Biochemist: The target is pyrroloquinoline quinone biosynthesis protein PqqD from Methylacidiphilum caldifontis: MDVEMVNRVEIPDWICYERIDNEIIMVDPTTWQYYKLDNYGAVLWEKLVALKGDVKALKNWVFEHFEADPQQMGKDIDLFIQRLVENGILVKPEVEKNPSFQG

The starting design is a 92-residue minibinder: NEVEEFARNFIREQVERFAAYVAELGDPEGEEAVRELRRILAEHLRDLEEAKRRYAGDEEAFEAEVRALYKKHMRRILRIVYLYIRAYRARQ

Structure prediction before any mutation:
């Protein structure tokens, strides 16, 4: 239930992704796990990449370009970020989740 | 160079893993996807050798190019693998 707010995340250098239709397919080469983002998630991901992991700027961009409740949109973005951090796709800059090893 | 070695070995491994996956499925339509991935691997290896020549003596530029090549070729692989799997599942 508790969603951590973060202002910035890091996108690991070796994460690869490709947009296919309205979806983004991604692979983490250290785990060979793939993930799929659709519709809104794909838009959020591409903007987050363009903003170099600046979550606060991402929220501001969404608030400026979408007509929706800012409080709910902020929560949705926090959940999106949290799920990607939990999956190892994104890394928090000051409290890195430290996998035991890579590989 | 560790960056080049990683980019080369990972791409090769993904191509071989996919080929093994198609063989396990026994799906003849997957053989075309395997051939295309092998063509991408050959292109990747060729591009890596060109990058080594072009950026001889400039390790930072070489590594930046290797990373760009890795991302370019891996994105193409992701597209082919995903579209094949999606089509295969739709036929089942």
């Amino acid at each position: 239930m508790d969603v951590e707010m973060v202002n910035r995340v890091e996108i690991p250098d070796w994460i690869c992704y490709e947009r296919i239709d309205n979806e983004i397919i991604m692979v983490d080469p250290t785990t060979w796990q793939y993930y799929k983002l659709d519709n809104y998630g794909a838009v959020l991901w591409e903007k987050l990449v363009a903003l170099k992991g600046d979550v606060k700027a991402l929220k501001n961009w969404v608030f400026e370009h979408f007509e929706a409740d800012p409080q709910q949109m902020g929560k949705d973005i926090d959940l999106f970020i949290q799920r990607l951090v939990e999956n190892g796709i994104l890394v928090k800059p000051e409290v890195e989740k430290n996998p035991s090893f890579q590989g | 160079n560790e960056v080049e070695e990683f980019a080369r070995n990972f791409i090769r491994e993904q191509v071989e893993r996919f080929a093994a996956y198609v063989a396990e499925l026994g799906d003849p339509e997957g053989e075309e996807a395997v051939r295309e991935l092998r063509r991408i691997l050959a292109e990747h290896l060729r591009d890596l050798e060109e990058a080594k020549r072009r950026y001889a003596g400039d390790e930072e530029a070489f590594e930046a190019e290797v990373r760009a090549l890795y991302k370019k070729h891996m994105r193409r692989i992701l597209r082919i693998v995903y579209l094949y799997i999606r089509a295969y599942r739709a036929r089942q």

Where do they meet?

Structural biologist: On the target's strands and loops between D13 and K36. Binder helix 3 runs from target D13 and W14, across C16 and V27, to I20 and the acidic D21 and E23. Helix 1 lies against target W14, P29 and W32. However plausible they look, all the structures and binding effects here are computed, not measured.

Biochemist: What does R86Q do, near the end of helix 3?

Structural biologist: Predicted affinity decreases. R86 forms a salt bridge with target D21, and the mutant has no reliable pose. Glutamine is polar but uncharged, so it probably cannot replace arginine beside this acidic loop.

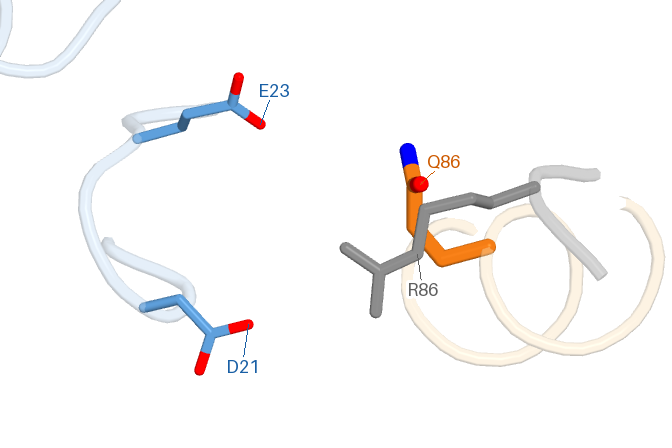
R86Q beside target D21 and E23, with the old side chain gray, the new one orange and target residues blue. Only one of the repeated predictions is pictured each time, with dashes for its possible hydrogen bonds; some don't hold up in repeat predictions, and the text doesn't count them.

Biochemist: And L78Y, in the middle of that helix?

Structural biologist: Predicted affinity decreases sharply. L78 rests against target C16, Y17, E18 and V27. The mutant cannot be placed with confidence, but a reasonable inference is that tyrosine's long, rigid ring does not fit where leucine does.

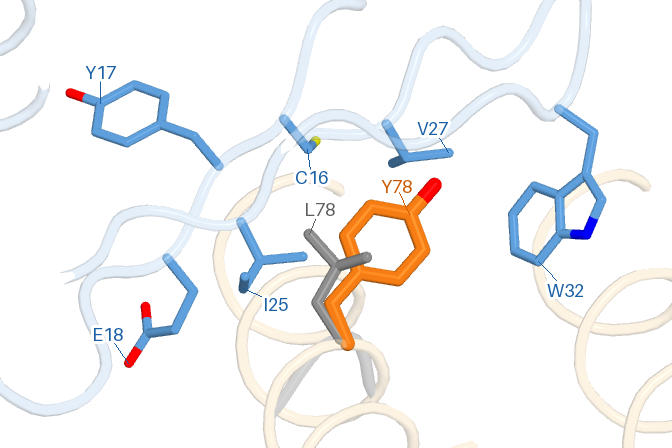
L78Y among target C16, Y17, E18, I25, V27 and W32.

Biochemist: What about Q14H, R79M and Y82R together?

Structural biologist: There is a large decrease in predicted affinity, and no dependable pose. In the working design, Q14 touches target W32, R79 pairs with target E18 and hydrogen-bonds to the R19 backbone, and Y82 covers target I20 and I25 while hydrogen-bonding to E23. Methionine removes a charge and arginine replaces an aromatic ring, but their effects cannot be separated from the histidine's.

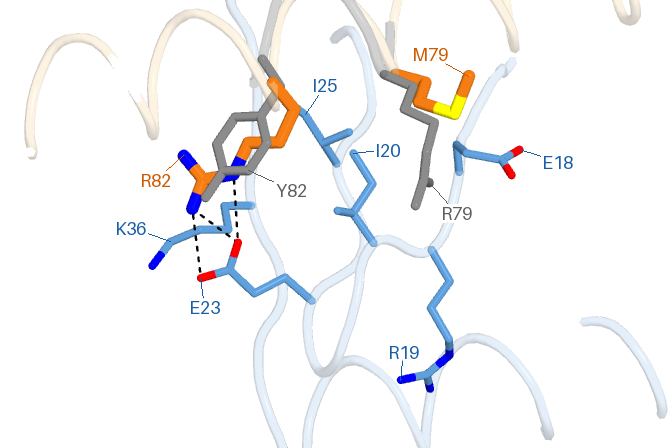
Y82R and R79M near target E18, R19, I20, E23, I25 and K36.

Biochemist: How does Y70E fare?

Structural biologist: Predicted affinity decreases steeply. The Y70 ring lies against target W14 and C16. The mutant's placement is uncertain, though a charged carboxylate is probably a poor substitute on such a nonpolar patch.

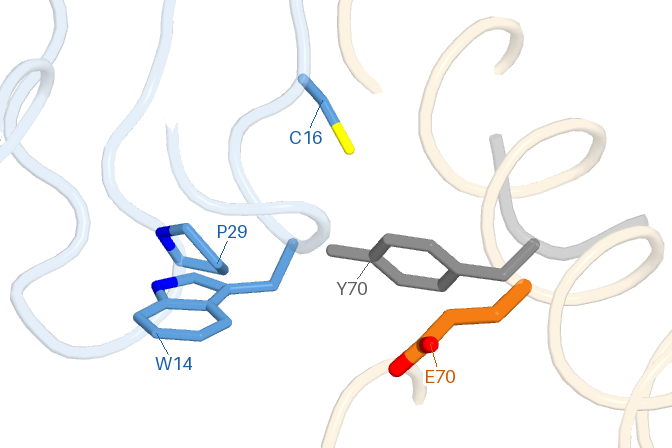
Y70E with target W14, C16 and P29.

Biochemist: And R67L, one turn earlier?

Structural biologist: Predicted affinity increases, and this mutant becomes the working design. R67 has a salt bridge to target D13 and touches W14, whereas leucine simply leans on D13. Binder K71 also loses its salt bridge to D13 and its contact with target C16. Those losses do not explain the gain, but they suggest that ion pairs at this edge are dispensable.

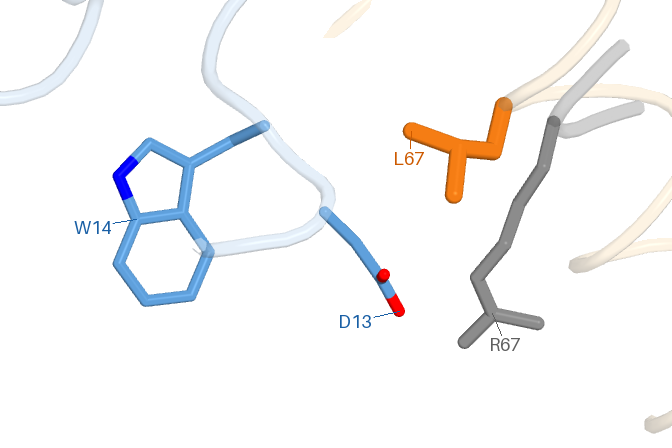
R67L beside target D13 and W14.

Biochemist: What happens with I77V?

Structural biologist: Predicted affinity is essentially unchanged, so I77 stays. Neither side chain, though both are in helix 3, keeps a steady hold on the target. Binder Y70 picks up target P29 and binder K71 picks up target D13, without apparent benefit.

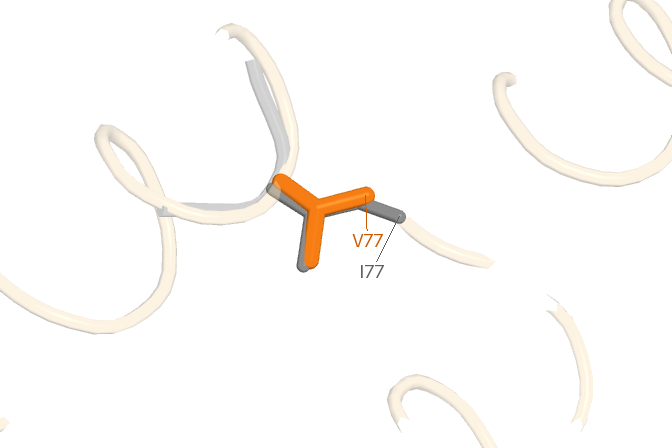
I77V, with no target residue close enough to draw.

Biochemist: Suppose we combine L45E, E63D and Y70W.

Structural biologist: Predicted affinity increases, and all three join the working design. Positions 45 and 63, in helices 2 and 3, make no lasting target contact before or after. Y70 now touches target C16 and hydrogen-bonds to the W14 backbone; tryptophan gives up that bond but spans C16 and P29. A broader ring plausibly suits this nonpolar patch, consistent with Y70E, although no mutant isolates its contribution.

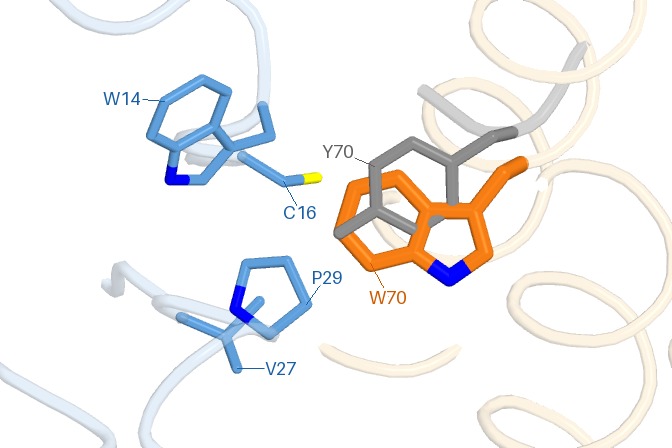
Y70W with target W14, C16, V27 and P29.

Biochemist: What do L67F, R75A and L78T do together?

Structural biologist: They bring a steep decrease in predicted affinity, leaving no trustworthy pose. In the working design, L67 touches target D13, R75 touches target E18 and hydrogen-bonds to the Y17 backbone, and L78 now reaches target I25 and Y34 as well as its earlier partners. Smaller, more polar threonine may fill that central site poorly, but the other mutations could contribute too.

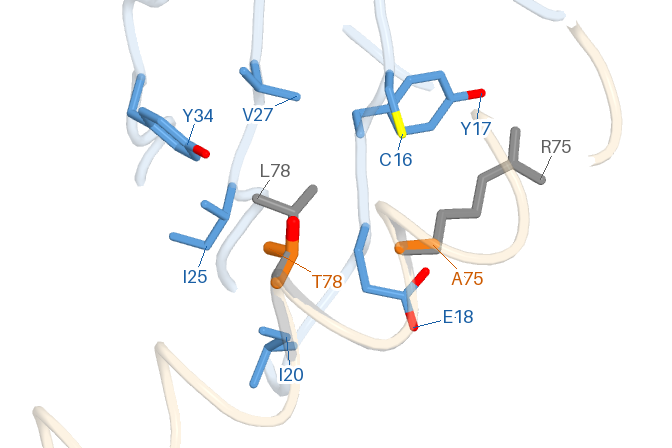
L78T and R75A near target C16, Y17, E18, I20, I25, V27 and Y34.

Biochemist: How about V3A in helix 1 with V81G in helix 3?

Structural biologist: Predicted affinity increases, so both are carried forward. Neither valine has a persistent target contact in the working design, and neither replacement gains one. The contacts leave this result unexplained, and glycine usually destabilizes a helix, so I would draw no general rule.

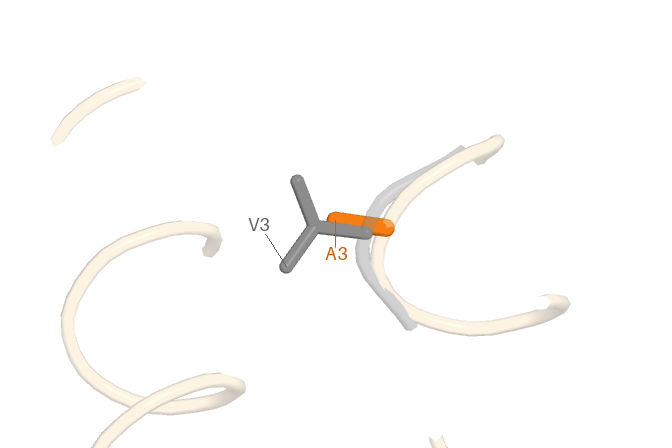
V3A, with no target residue near enough to show.

Biochemist: And F6N, E13A and L67M?

Structural biologist: Predicted affinity decreases greatly. F6 rests on target P29, a contact asparagine does not keep. Binder position 13 touches target W32 as either glutamate or alanine. L67 only grazes target D13 and W14, while methionine settles against W14, and binder L78 loses target C16. Losing the ring against proline is a plausible cause, though it is not tested alone.

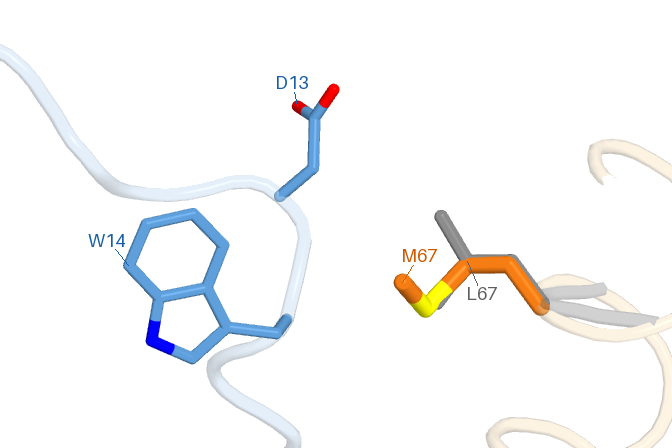
L67M beside target D13 and W14.

Biochemist: What if F10A accompanies L78Y?

Structural biologist: Predicted affinity decreases by a wide margin, and the binder adopts a different pose. F10 covers target P29 and W32, while alanine holds neither. Y78 keeps target C16 and V27 but trades Y17, E18, I25 and Y34 for W14, I15, P29 and W32, adding a hydrogen bond to the V27 backbone. This fits the idea that tyrosine does not suit leucine's site, although F10A may also drive the move.

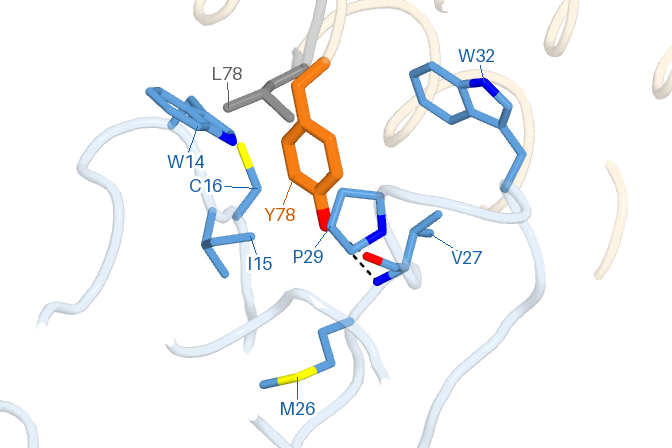
L78Y in the superimposed designs, with target W14, I15, C16, V27, P29 and W32.

Biochemist: What comes of R17E, R79E and L83N?

Structural biologist: A large decrease in predicted affinity, with no convincing pose. R17 lies on target W32, L83 lies on target I20, and R79 touches I20 while pairing with E18. Glutamate at 79 would be expected to repel E18, and the other mutations put a carboxylate and an amide against hydrophobic side chains. Any of these could matter.

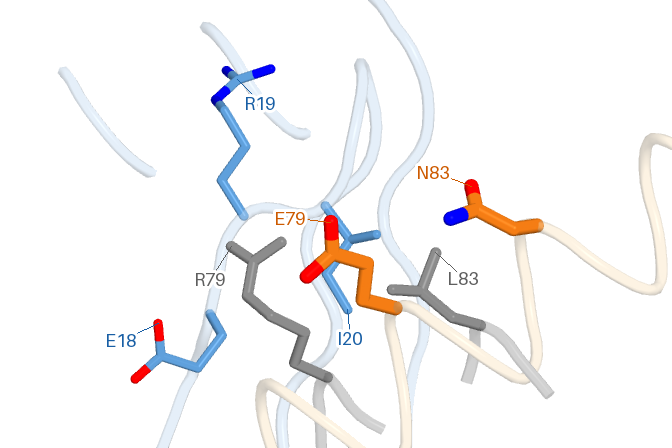
R79E and L83N near target E18, R19 and I20.

Biochemist: And L83N with R75V?

Structural biologist: Again predicted affinity decreases strongly, and the pose is unresolved. R75 lies along target E18, which short, branched valine may struggle to reach, and asparagine is a polar replacement for the leucine on target I20. L83N recurs from the previous mutant, which makes it suspect without proving it responsible.

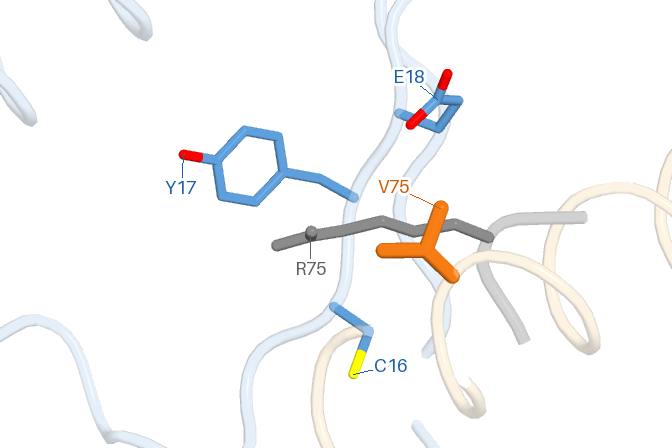
R75V beside target C16, Y17 and E18.

Biochemist: What is the effect of F10L with Y82E?

Structural biologist: Predicted affinity decreases substantially. Leucine keeps F10's contacts with target P29 and W32. E82 still touches target I20 and I25 and forms a salt bridge with K36, but loses tyrosine's packing and hydrogen bond with E23. Elsewhere, binder W70 gains target W14, while binder F6, M74 and L78 lose target P29, Y34 and E18, respectively. The new ion pair apparently cannot make up for the combined losses.

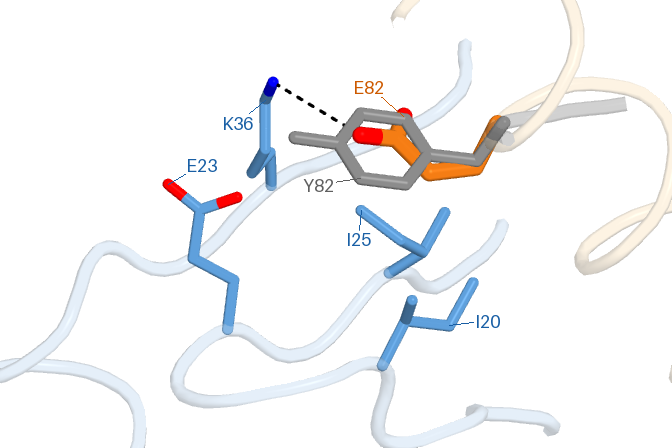
Y82E among target I20, E23, I25 and K36.

Biochemist: How do Q14A, R75V and L78M behave together?

Structural biologist: Predicted affinity decreases markedly, and the pose shifts. Q14's hydrogen bond to target Y34 gives way to one from the A14 backbone to target W32. V75 hardly reaches target E18, and M78 retains only target C16, Y17 and V27. Binder R17 gains target T30 and binder F18 gains target W32, but binder F6 loses P29, and F10 and E13 lose W32. Even a hydrophobic replacement may not reproduce leucine's fit, though the three effects are entangled.

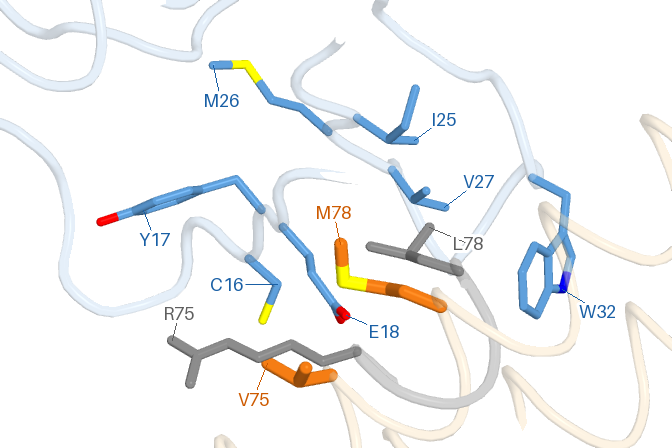
L78M and R75V near target C16, Y17, E18, I25, V27 and W32.

Biochemist: What about R75K alone?

Structural biologist: Predicted affinity holds about level, and the working design keeps arginine. Lysine rests on target C16 instead of E18. That particular E18 contact therefore seems optional, at least when the side chain stays long and positive.

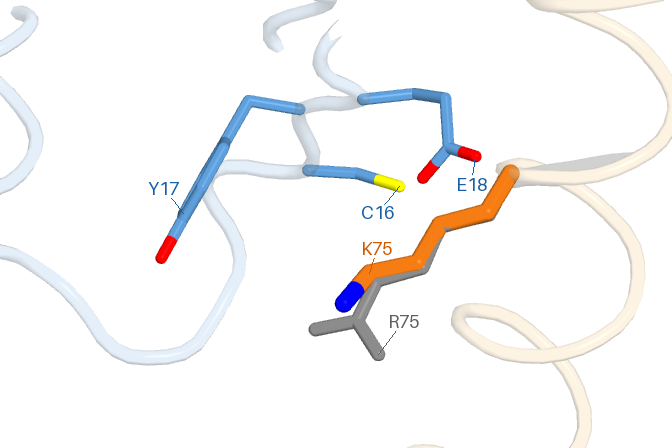
R75K beside target C16, Y17 and E18.

Biochemist: And L78Q with R79L?

Structural biologist: Predicted affinity decreases heavily, and no pose is well supported. Glutamine brings a polar amide to L78's largely nonpolar site around target C16, I25 and V27. Leucine at 79 can reproduce neither the salt bridge to target E18 nor the side-chain hydrogen bond to the R19 backbone. Either change could be costly.

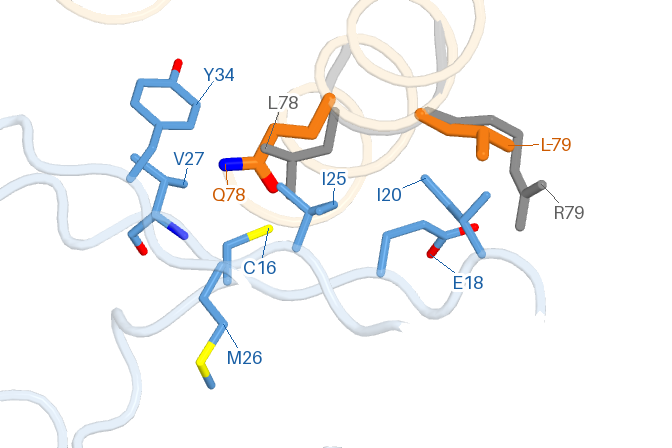
L78Q and R79L near target C16, E18, I20, I25, V27 and Y34.

Biochemist: Which design comes out best overall?

Structural biologist: The working design with V3A, L45E, E63D, R67L, Y70W and V81G. Its predicted affinity is far above the starting design's, and its interface is modelled with confidence. Its sequence is: NEAEEFARNFIREQVERFAAYVAELGDPEGEEAVRELRRILAEHERDLEEAKRRYAGDEEAFDAEVLALWKKHMRRILRIGYLYIRAYRARQ

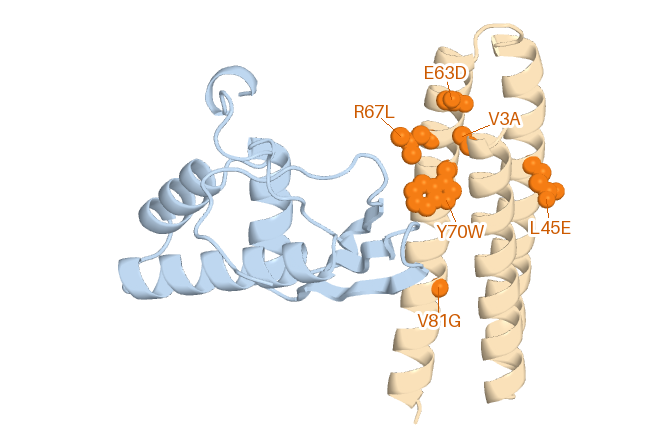
The final complex, with the target pale blue, the binder pale orange and side chains that differ from the start as orange spheres.

Biochemist: So what does this target want from a binder?

Structural biologist: The predictions favor a helix with a nonpolar center laid across the strands. That means L78 against target C16, I25, V27 and Y34, M74 alongside it, and an aromatic ring at 70 over target C16 and P29. Toward the acidic end, they favor R86 for target D21 and E23, whereas near target D13, leucine at 67 does better than arginine.

With evidence only from combined mutations, they also favor R79 for target E18, Y82 and L83 over target I20, and F6 and F10 against target P29, with F10 also covering W32. Position 75 accepts arginine or lysine.

They argue against tyrosine at 78, glutamate at 70 and glutamine at 86. More tentatively, avoid other replacements for L78, short side chains at 75, loss of the positive charge at 79, and charged or small polar replacements for the side chains covering target I20 and P29.